The target is the thiosulfate sulfurtransferase GlpE from Usitatibacter.

Target sequence: MANAPVVREIPATELKAMFDRGETFELIDVRTRAERSIAEIHGSRLLDQGSYDALTQLDHDTPLVFTCHHGERSRQAAQHFAQLGFENVSNVSDGIDGWSLSVDPGVRRY

Starting nanobody, numbered sequentially along the chain: QVQLQESGGGLVQAGGSLRLSCKASGIISLILDRTWYRQAPGKERELVALIDDGHTTVTVDSVKGRFTISRDNVQNTVYLEMNNLKPEDTAVYYCNAETTFSLFEYWGQGTQVTVSS

This is the structural model for those sequences.
Amino acid sequence: MANAPVVREIPATELKAMFDRGETFELIDVRTRAERSIAEIHGSRLLDQGSYDALTQLDHDTPLVFTCHHGERSRQAAQHFAQLGFENVSNVSDGIDGWSLSVDPGVRRY
Amino acid sequence: QVQLQESGGGLVQAGGSLRLSCKASGIISLILDRTWYRQAPGKERELVALIDDGHTTVTVDSVKGRFTISRDNVQNTVYLEMNNLKPEDTAVYYCNAETTFSLFEYWGQGTQVTVSS
Repeated sequence: MANAPVVREIPATELKAMFDRGETFELIDVRTRAERSIAEIHGSRLLDQGSYDALTQLDHDTPLVFTCHHGERSRQAAQHFAQLGFENVSNVSDGIDGWSLSVDPGVRRY
Repeated sequence: QVQLQESGGGLVQAGGSLRLSCKASGIISLILDRTWYRQAPGKERELVALIDDGHTTVTVDSVKGRFTISRDNVQNTVYLEMNNLKPEDTAVYYCNAETTFSLFEYWGQGTQVTVSS
């Protein structure tokens, strides 16, 4: 019997490993436009009205990975998409701050 | 909807100080960030400072140590304290607010700051 989908909590280092393995997924930045203008993870797309509409139309087996500054806002967004029926949903638990610290020091911290 | 009203701009001599205010009204419970931007004549608008709903603040390098952003949740107002002003700080300063997940974005009308040498 398959269990209901749950949001997986992953560190920024696992996100890096997913990129390195060539995995296919949508990386979704749930910060604000102002925050994104300071720094962003390469390959991420901002969650706004347009991208929200596009994402909700994807097949529910599409892997989605959510990120924000420290992982709390993105966990809430990930839970929302899991409730919409997405079966493969992850949250970057340490956010772009963790990405900067552990993966890419060229990404500005704030 | 949300309305943002900036105030506190004006003419000041180099080395002087100003305090800008951005009062929010309307349905403000969904607002996550308040941000100050500025735009000098002929230039693109640039971010100056940001404060989130948890009082975490960011200021850009060009104003770090001179400008401070803060908020008063009782008055629903965000402030930009600008010290040691320089002629290059001359611009229209805009308040911006964004909701959760950047679904909505709001702008004030702007307030002019002019710093004379």

Every structure and binding effect here comes from computation, with no measurement behind it.

## Mutant 1: F101->L

We begin in the binder's CDR3 with F101->L, replacing a ring that rests against the target's L47 and A77. The substitution is predicted to be damaging, and the starting design remains our baseline. The mutant cannot be placed reliably, so we can only infer that leucine offers too little surface for this hydrophobic patch.

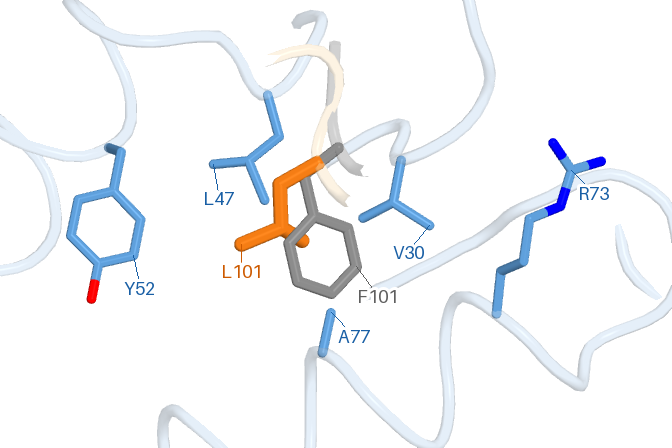
F101->L near target L47, Y52 and A77, with the old side chain gray, the new one orange and the target blue. The close-ups each come from a single predicted structure, whose polar contacts are dashed; the text goes by what most predictions agree on, which may be fewer bonds.

## Mutant 2: D33->S and E98->S

Binder D33, in CDR1, hydrogen-bonds to target T32 and sits near the like-charged E35. Binder E98, in CDR3, touches target T32, forms a salt bridge with R33 and hydrogen-bonds to the backbone of R33 and A34.

With both turned to serine, predicted affinity holds about level, and the baseline stands. The serines only graze target T32, and binder T35 leaves target A34. However, binder F101 reaches target H80, and S102 bonds to the target backbone at V30. These gains, with less charge repulsion, may offset the losses.

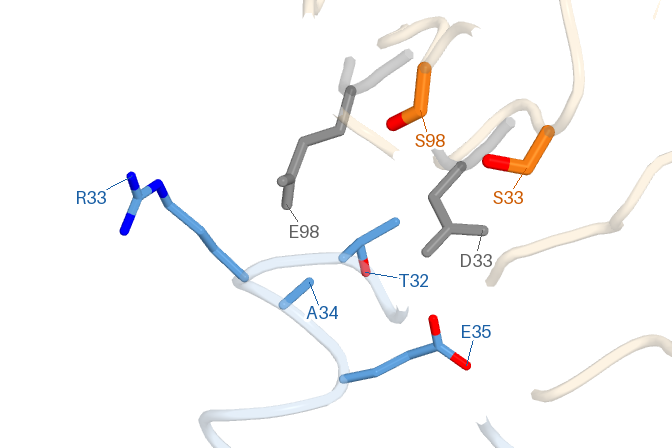
D33->S and E98->S beside target T32, R33, A34 and E35.

## Mutant 3: D33->Y and S102->E

Here D33->Y replaces the aspartate beside target T32, while S102->E replaces a CDR3 serine bonded to the backbone of target R31. Predicted affinity falls sharply, and neither is kept. No dependable binding arrangement emerges. The ring may crowd T32, or the glutamate may repel target D48, but we cannot separate the two.

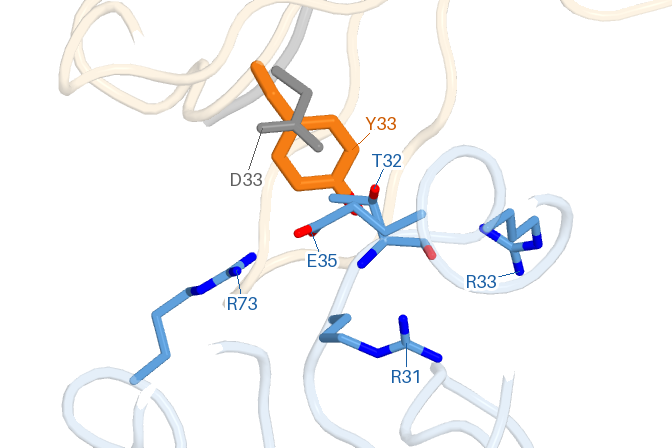
D33->Y laid onto the baseline pose, near target T32, R33 and E35.

## Mutant 4: L103->H

Further along CDR3, L103->H changes a leucine that lies against target D48. This is predicted to be damaging, so leucine stays. The mutant's position on the target is uncertain; perhaps the polar imidazole is a poor stand-in for a hydrocarbon surface.

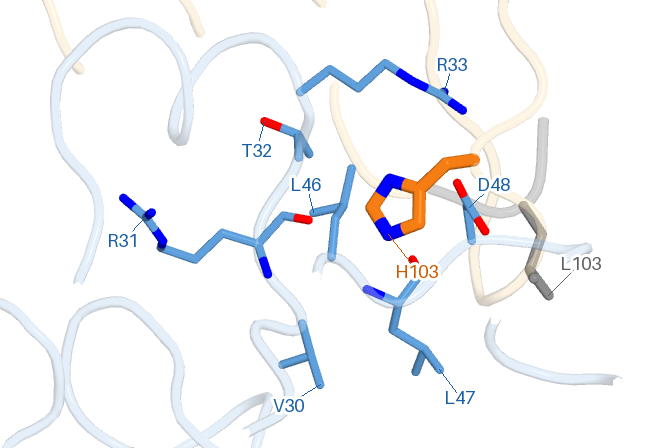
L103->H near target L46, L47 and D48.

## Mutant 5: E105->Q

E105->Q removes the charge from a CDR3 residue that just brushes target R33. The model finds it tolerated, with no gain to carry forward. Glutamine is equally peripheral, which suggests this charge matters little. Elsewhere, binder L47 shifts from target A34 to I38, E98 gains a hydrogen bond to target T32, and L103 leaves target D48.

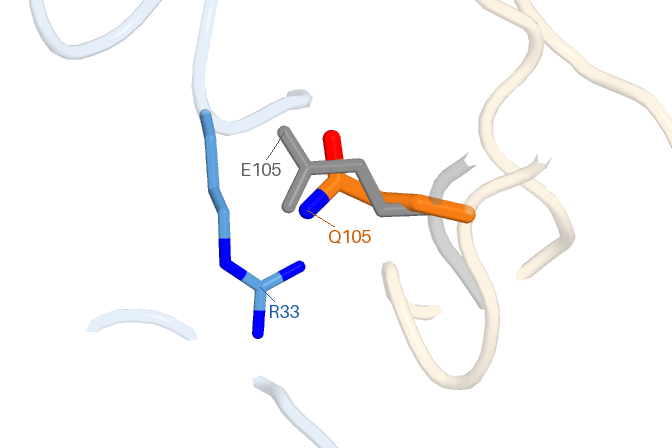
E105->Q beside target R33.

## Mutant 6: L32->A and F101->Y

L32->A shortens a CDR1 leucine that grazes target R73, and F101->Y adds a hydroxyl to the ring against target L47 and A77. Together they are predicted to be advantageous, and both enter the baseline.

Tyrosine keeps the ring's partners, while alanine skims target T32. Binder S102 gains contact with target R33, including a bond to its backbone, and L103 loses target D48. A better-seated CDR3 may be the reason, though neither substitution can claim it alone.

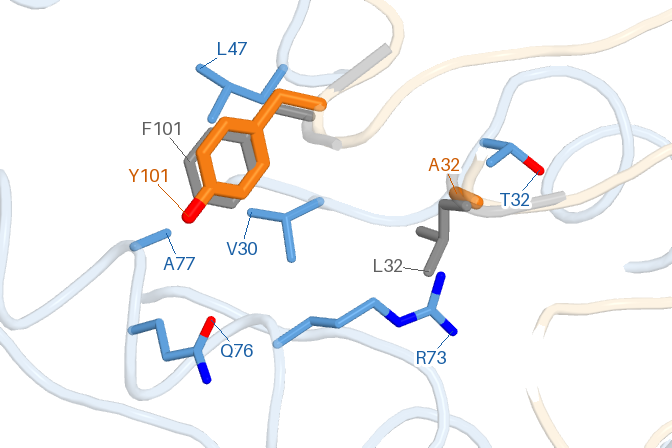
L32->A and F101->Y among target T32, L47, R73 and A77.

## Mutant 7: S102->M

Binder S102 now nestles against target R33 and hydrogen-bonds with it. With S102->M, predicted affinity is essentially unchanged, and we keep serine. Methionine lies against target Q49 and Y52, while binder L103 moves from Q49 to target T32 and R33, bonding to R33 through its own backbone. The loop seems to trade one set of contacts for a comparable one.

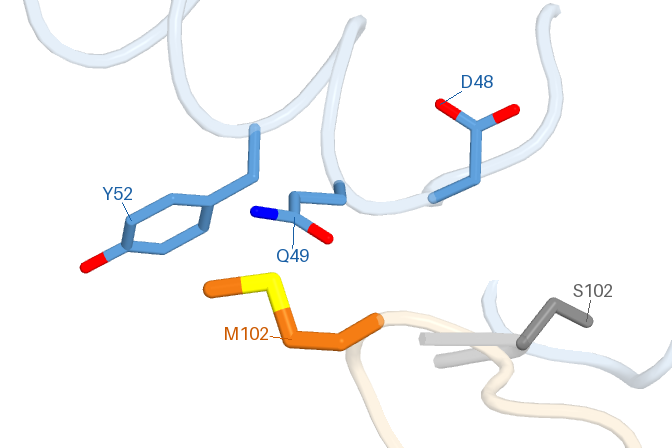
S102->M near target D48, Q49 and Y52, with the old binder laid onto the new pose.

## Mutant 8: D33->F and S102->G

D33->F puts a ring in place of the hydrogen-bond partner of target T32, and S102->G strips the side chain that meets target R33. The pair is predicted to be severely damaging and is dropped. With no trustworthy complex to inspect, crowding at binder position 33 and a floppier CDR3 are both plausible causes.

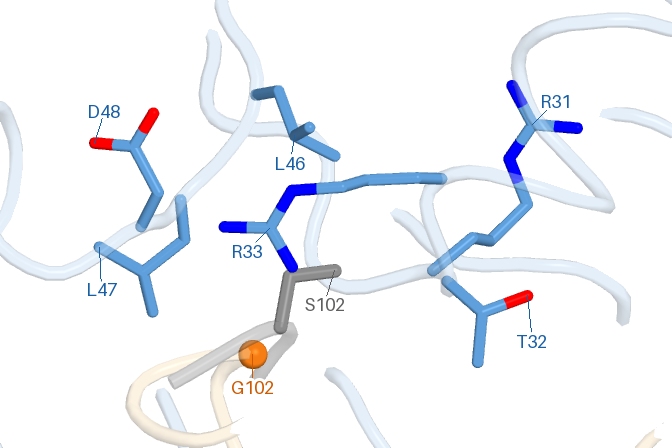
S102->G near target R31, T32 and R33.

## Mutant 9: T56->S and S102->N

T56->S trims a CDR2 threonine with no consistent target contact, and S102->N enlarges the serine at target R33. Predicted affinity falls, leaving the baseline as it is.

S56 has no steady partner either. N102 hydrogen-bonds to the backbone of target R31 and L47, touches T32 and D48, and keeps a bond from its own backbone to R33. These contacts look favorable and do not explain the decline.

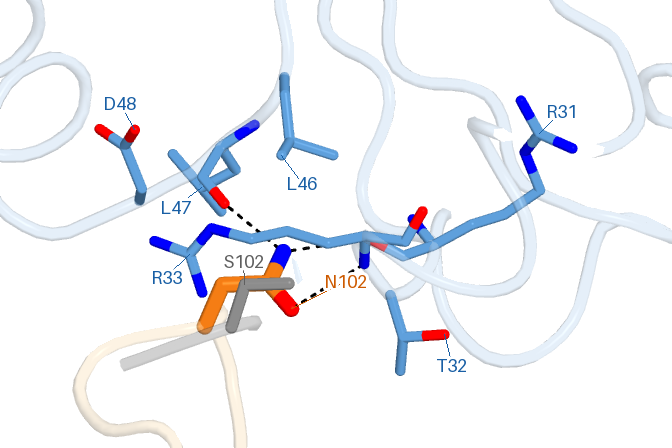
S102->N among target R31, T32, R33, L47 and D48.

## Mutant 10: L50->G and S102->Y

Binder L50, in CDR2, covers target A34, and S102 still engages target R33. After L50->G and S102->Y, predicted affinity drops steeply, and both are discarded. The model settles on no clear complex. Glycine could leave A34 uncovered, and a rigid ring may not fit where serine sits; either might be responsible.

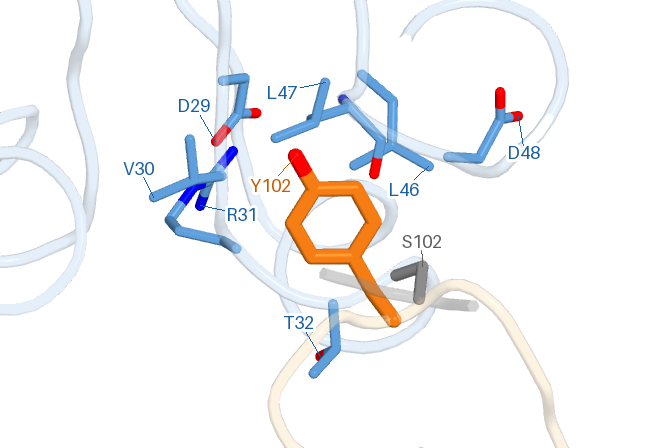
S102->Y laid onto the baseline pose, near target R31, T32, L47 and D48.

## Mutant 11: L103->N

In this baseline, binder L103 leans on target Q49. L103->N makes it smaller and polar, which is predicted to be highly damaging, so we retain leucine. As with histidine, the binding arrangement is unresolved. This position seems to need nonpolar surface, even beside a polar target residue.

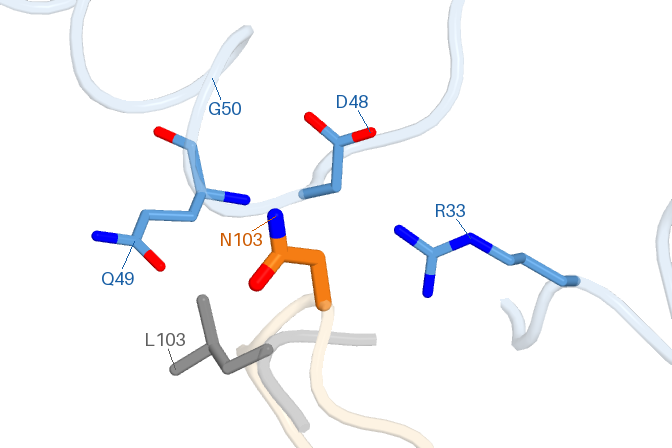
L103->N laid onto the baseline pose, near target D48 and Q49.

## Mutant 12: Y101->W

Y101->W enlarges the binder's ring against target L47 and A77. Predicted affinity rises, and tryptophan joins the baseline. The indole keeps those partners and extends to target Y52 and H80, although binder S102 gives up some contact with target R33. A broad aromatic face probably fills this patch more completely, consistent with leucine's poor showing.

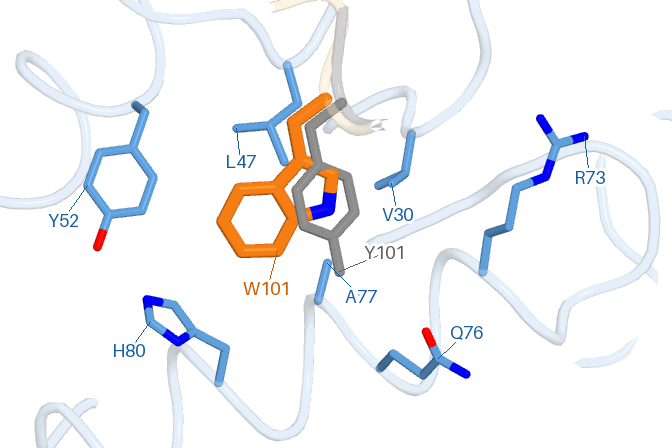
Y101->W among target L47, Y52, A77 and H80.

## Mutant 13: D33->T

We return to the binder aspartate that bonds to target T32 and lies near E35, this time with D33->T. The substitution is predicted to be advantageous and is carried forward. Threonine preserves the hydrogen bond and fits against both T32 and E35. It likely relieves repulsion while offering more contact surface than serine, without the bulk of a ring.

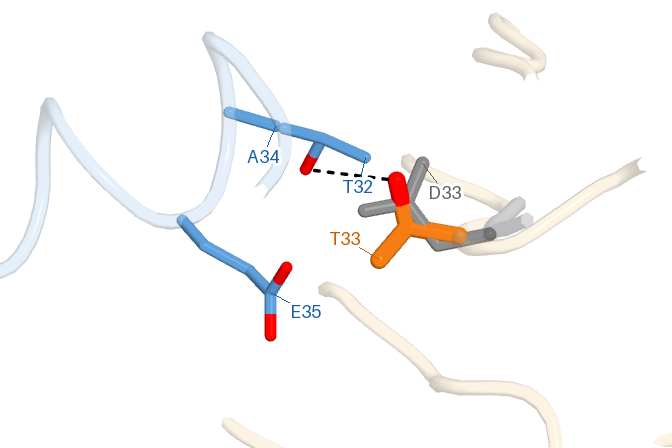
D33->T beside target T32, A34 and E35.

## Mutant 14: L103->Y

L103->Y swaps the leucine against target Q49 for an aromatic residue. It is predicted to be tolerated, and the baseline does not change. Tyrosine rests against the same glutamine, and its ring presumably supplies the nonpolar surface that histidine and asparagine provide less well.

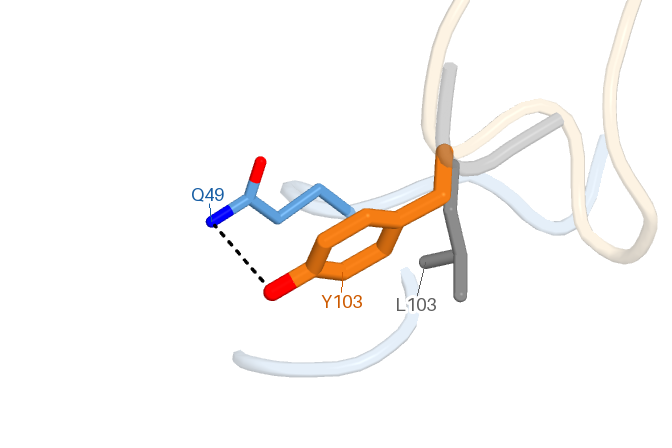
L103->Y beside target Q49.

## Mutant 15: V58->Y and S102->N

Binder V58, in CDR2, contacts target I38 and Y110. Binder S102 currently hydrogen-bonds with target R31 and R33 and touches D48. With V58->Y and S102->N, predicted affinity rises, and we adopt both.

Y58 keeps valine's partners and adds target R108. N102 bonds to the backbone of target R31, R33 and L47, and fits against T32, L46 and D48. An amide suits exposed backbone because it both donates and accepts hydrogen bonds. Yet the same asparagine appeared in a losing pair on an earlier baseline, so its own contribution remains uncertain.

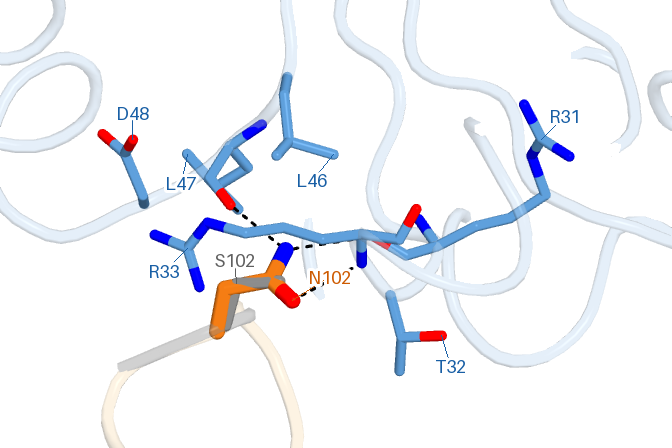
S102->N surrounded by target R31, T32, R33, L46, L47 and D48.

## Mutant 16: T56->V

Binder T56 now lies against target H69 and Y110, and T56->V exchanges its hydroxyl for a methyl. Predicted affinity hardly moves, so threonine remains. Valine touches the same residues, suggesting that the branched shape matters more here than the hydroxyl.

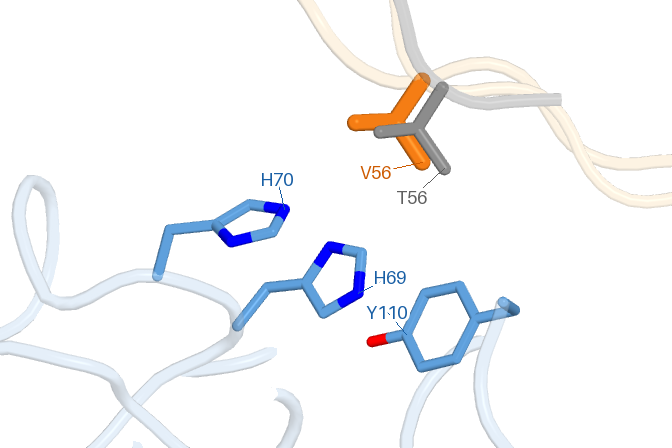
T56->V near target H69, H70 and Y110.

## Mutant 17: W101->N and N102->K

W101->N replaces the indole spanning target L47, Y52, A77 and H80. N102->K replaces the amide bonded to the backbone of target R31, R33 and L47. The combination is predicted to be severely damaging, and neither is retained.

N101 makes no lasting contact. K102 lies along target V30, R31 and T32, keeping only the backbone bond to R31. Losing both the aromatic contact and much of the hydrogen bonding probably explains the fall, in unknown proportions.

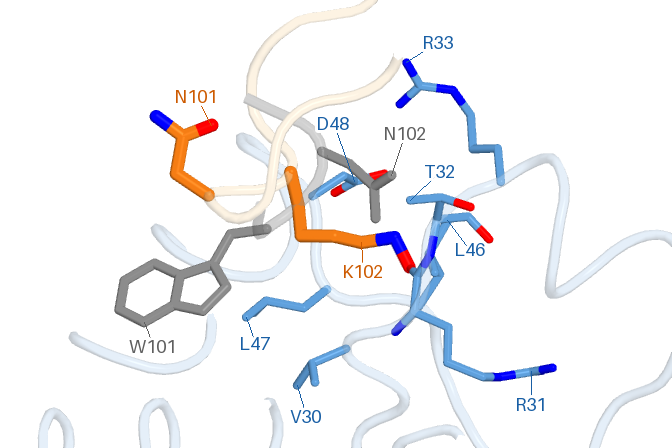
W101->N and N102->K, with target V30, R31, T32, R33 and L47.

## What this target wants

The best design is mutant 15, which carries L32->A, D33->T, V58->Y, F101->W and S102->N relative to the start. Its predicted affinity is far higher, and its interface is modelled with confidence.

Final sequence: QVQLQESGGGLVQAGGSLRLSCKASGIISLIATRTWYRQAPGKERELVALIDDGHTTYTVDSVKGRFTISRDNVQNTVYLEMNNLKPEDTAVYYCNAETTWNLFEYWGQGTQVTVSS

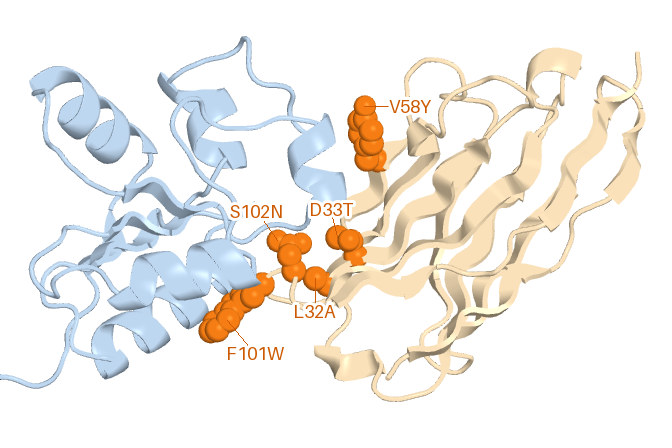
The final complex, with the target pale blue, the binder pale orange and side chains that differ from the start as orange spheres.

In the binder's CDR3, the predictions favor a large aromatic at 101, preferably tryptophan, against target L47, Y52, A77 and H80. At 103 they favor leucine or tyrosine against target Q49. Position 102 suits a neutral hydrogen-bonding residue facing the target's backbone, although methionine is tolerated through other contacts.

In CDR1, they favor a small, uncharged threonine at 33, beside target T32 and E35. In CDR2, threonine or valine serves at 56, and tyrosine at 58 spans target I38, R108 and Y110, though it is only tested in a pair.

Around these positions, binder T35, L47 and L50 cover target A34, D61 forms a salt bridge with target R108, and E98 bonds to the backbone of target R33 and A34. None of these supporting residues is tested alone.

The predictions argue against shrinking binder position 101, placing histidine or asparagine at 103, or keeping a negative charge beside target E35. Rings at 33, glycine at 50, and glutamate, glycine, tyrosine or lysine at 102 also warrant caution, though each fares badly only in combination.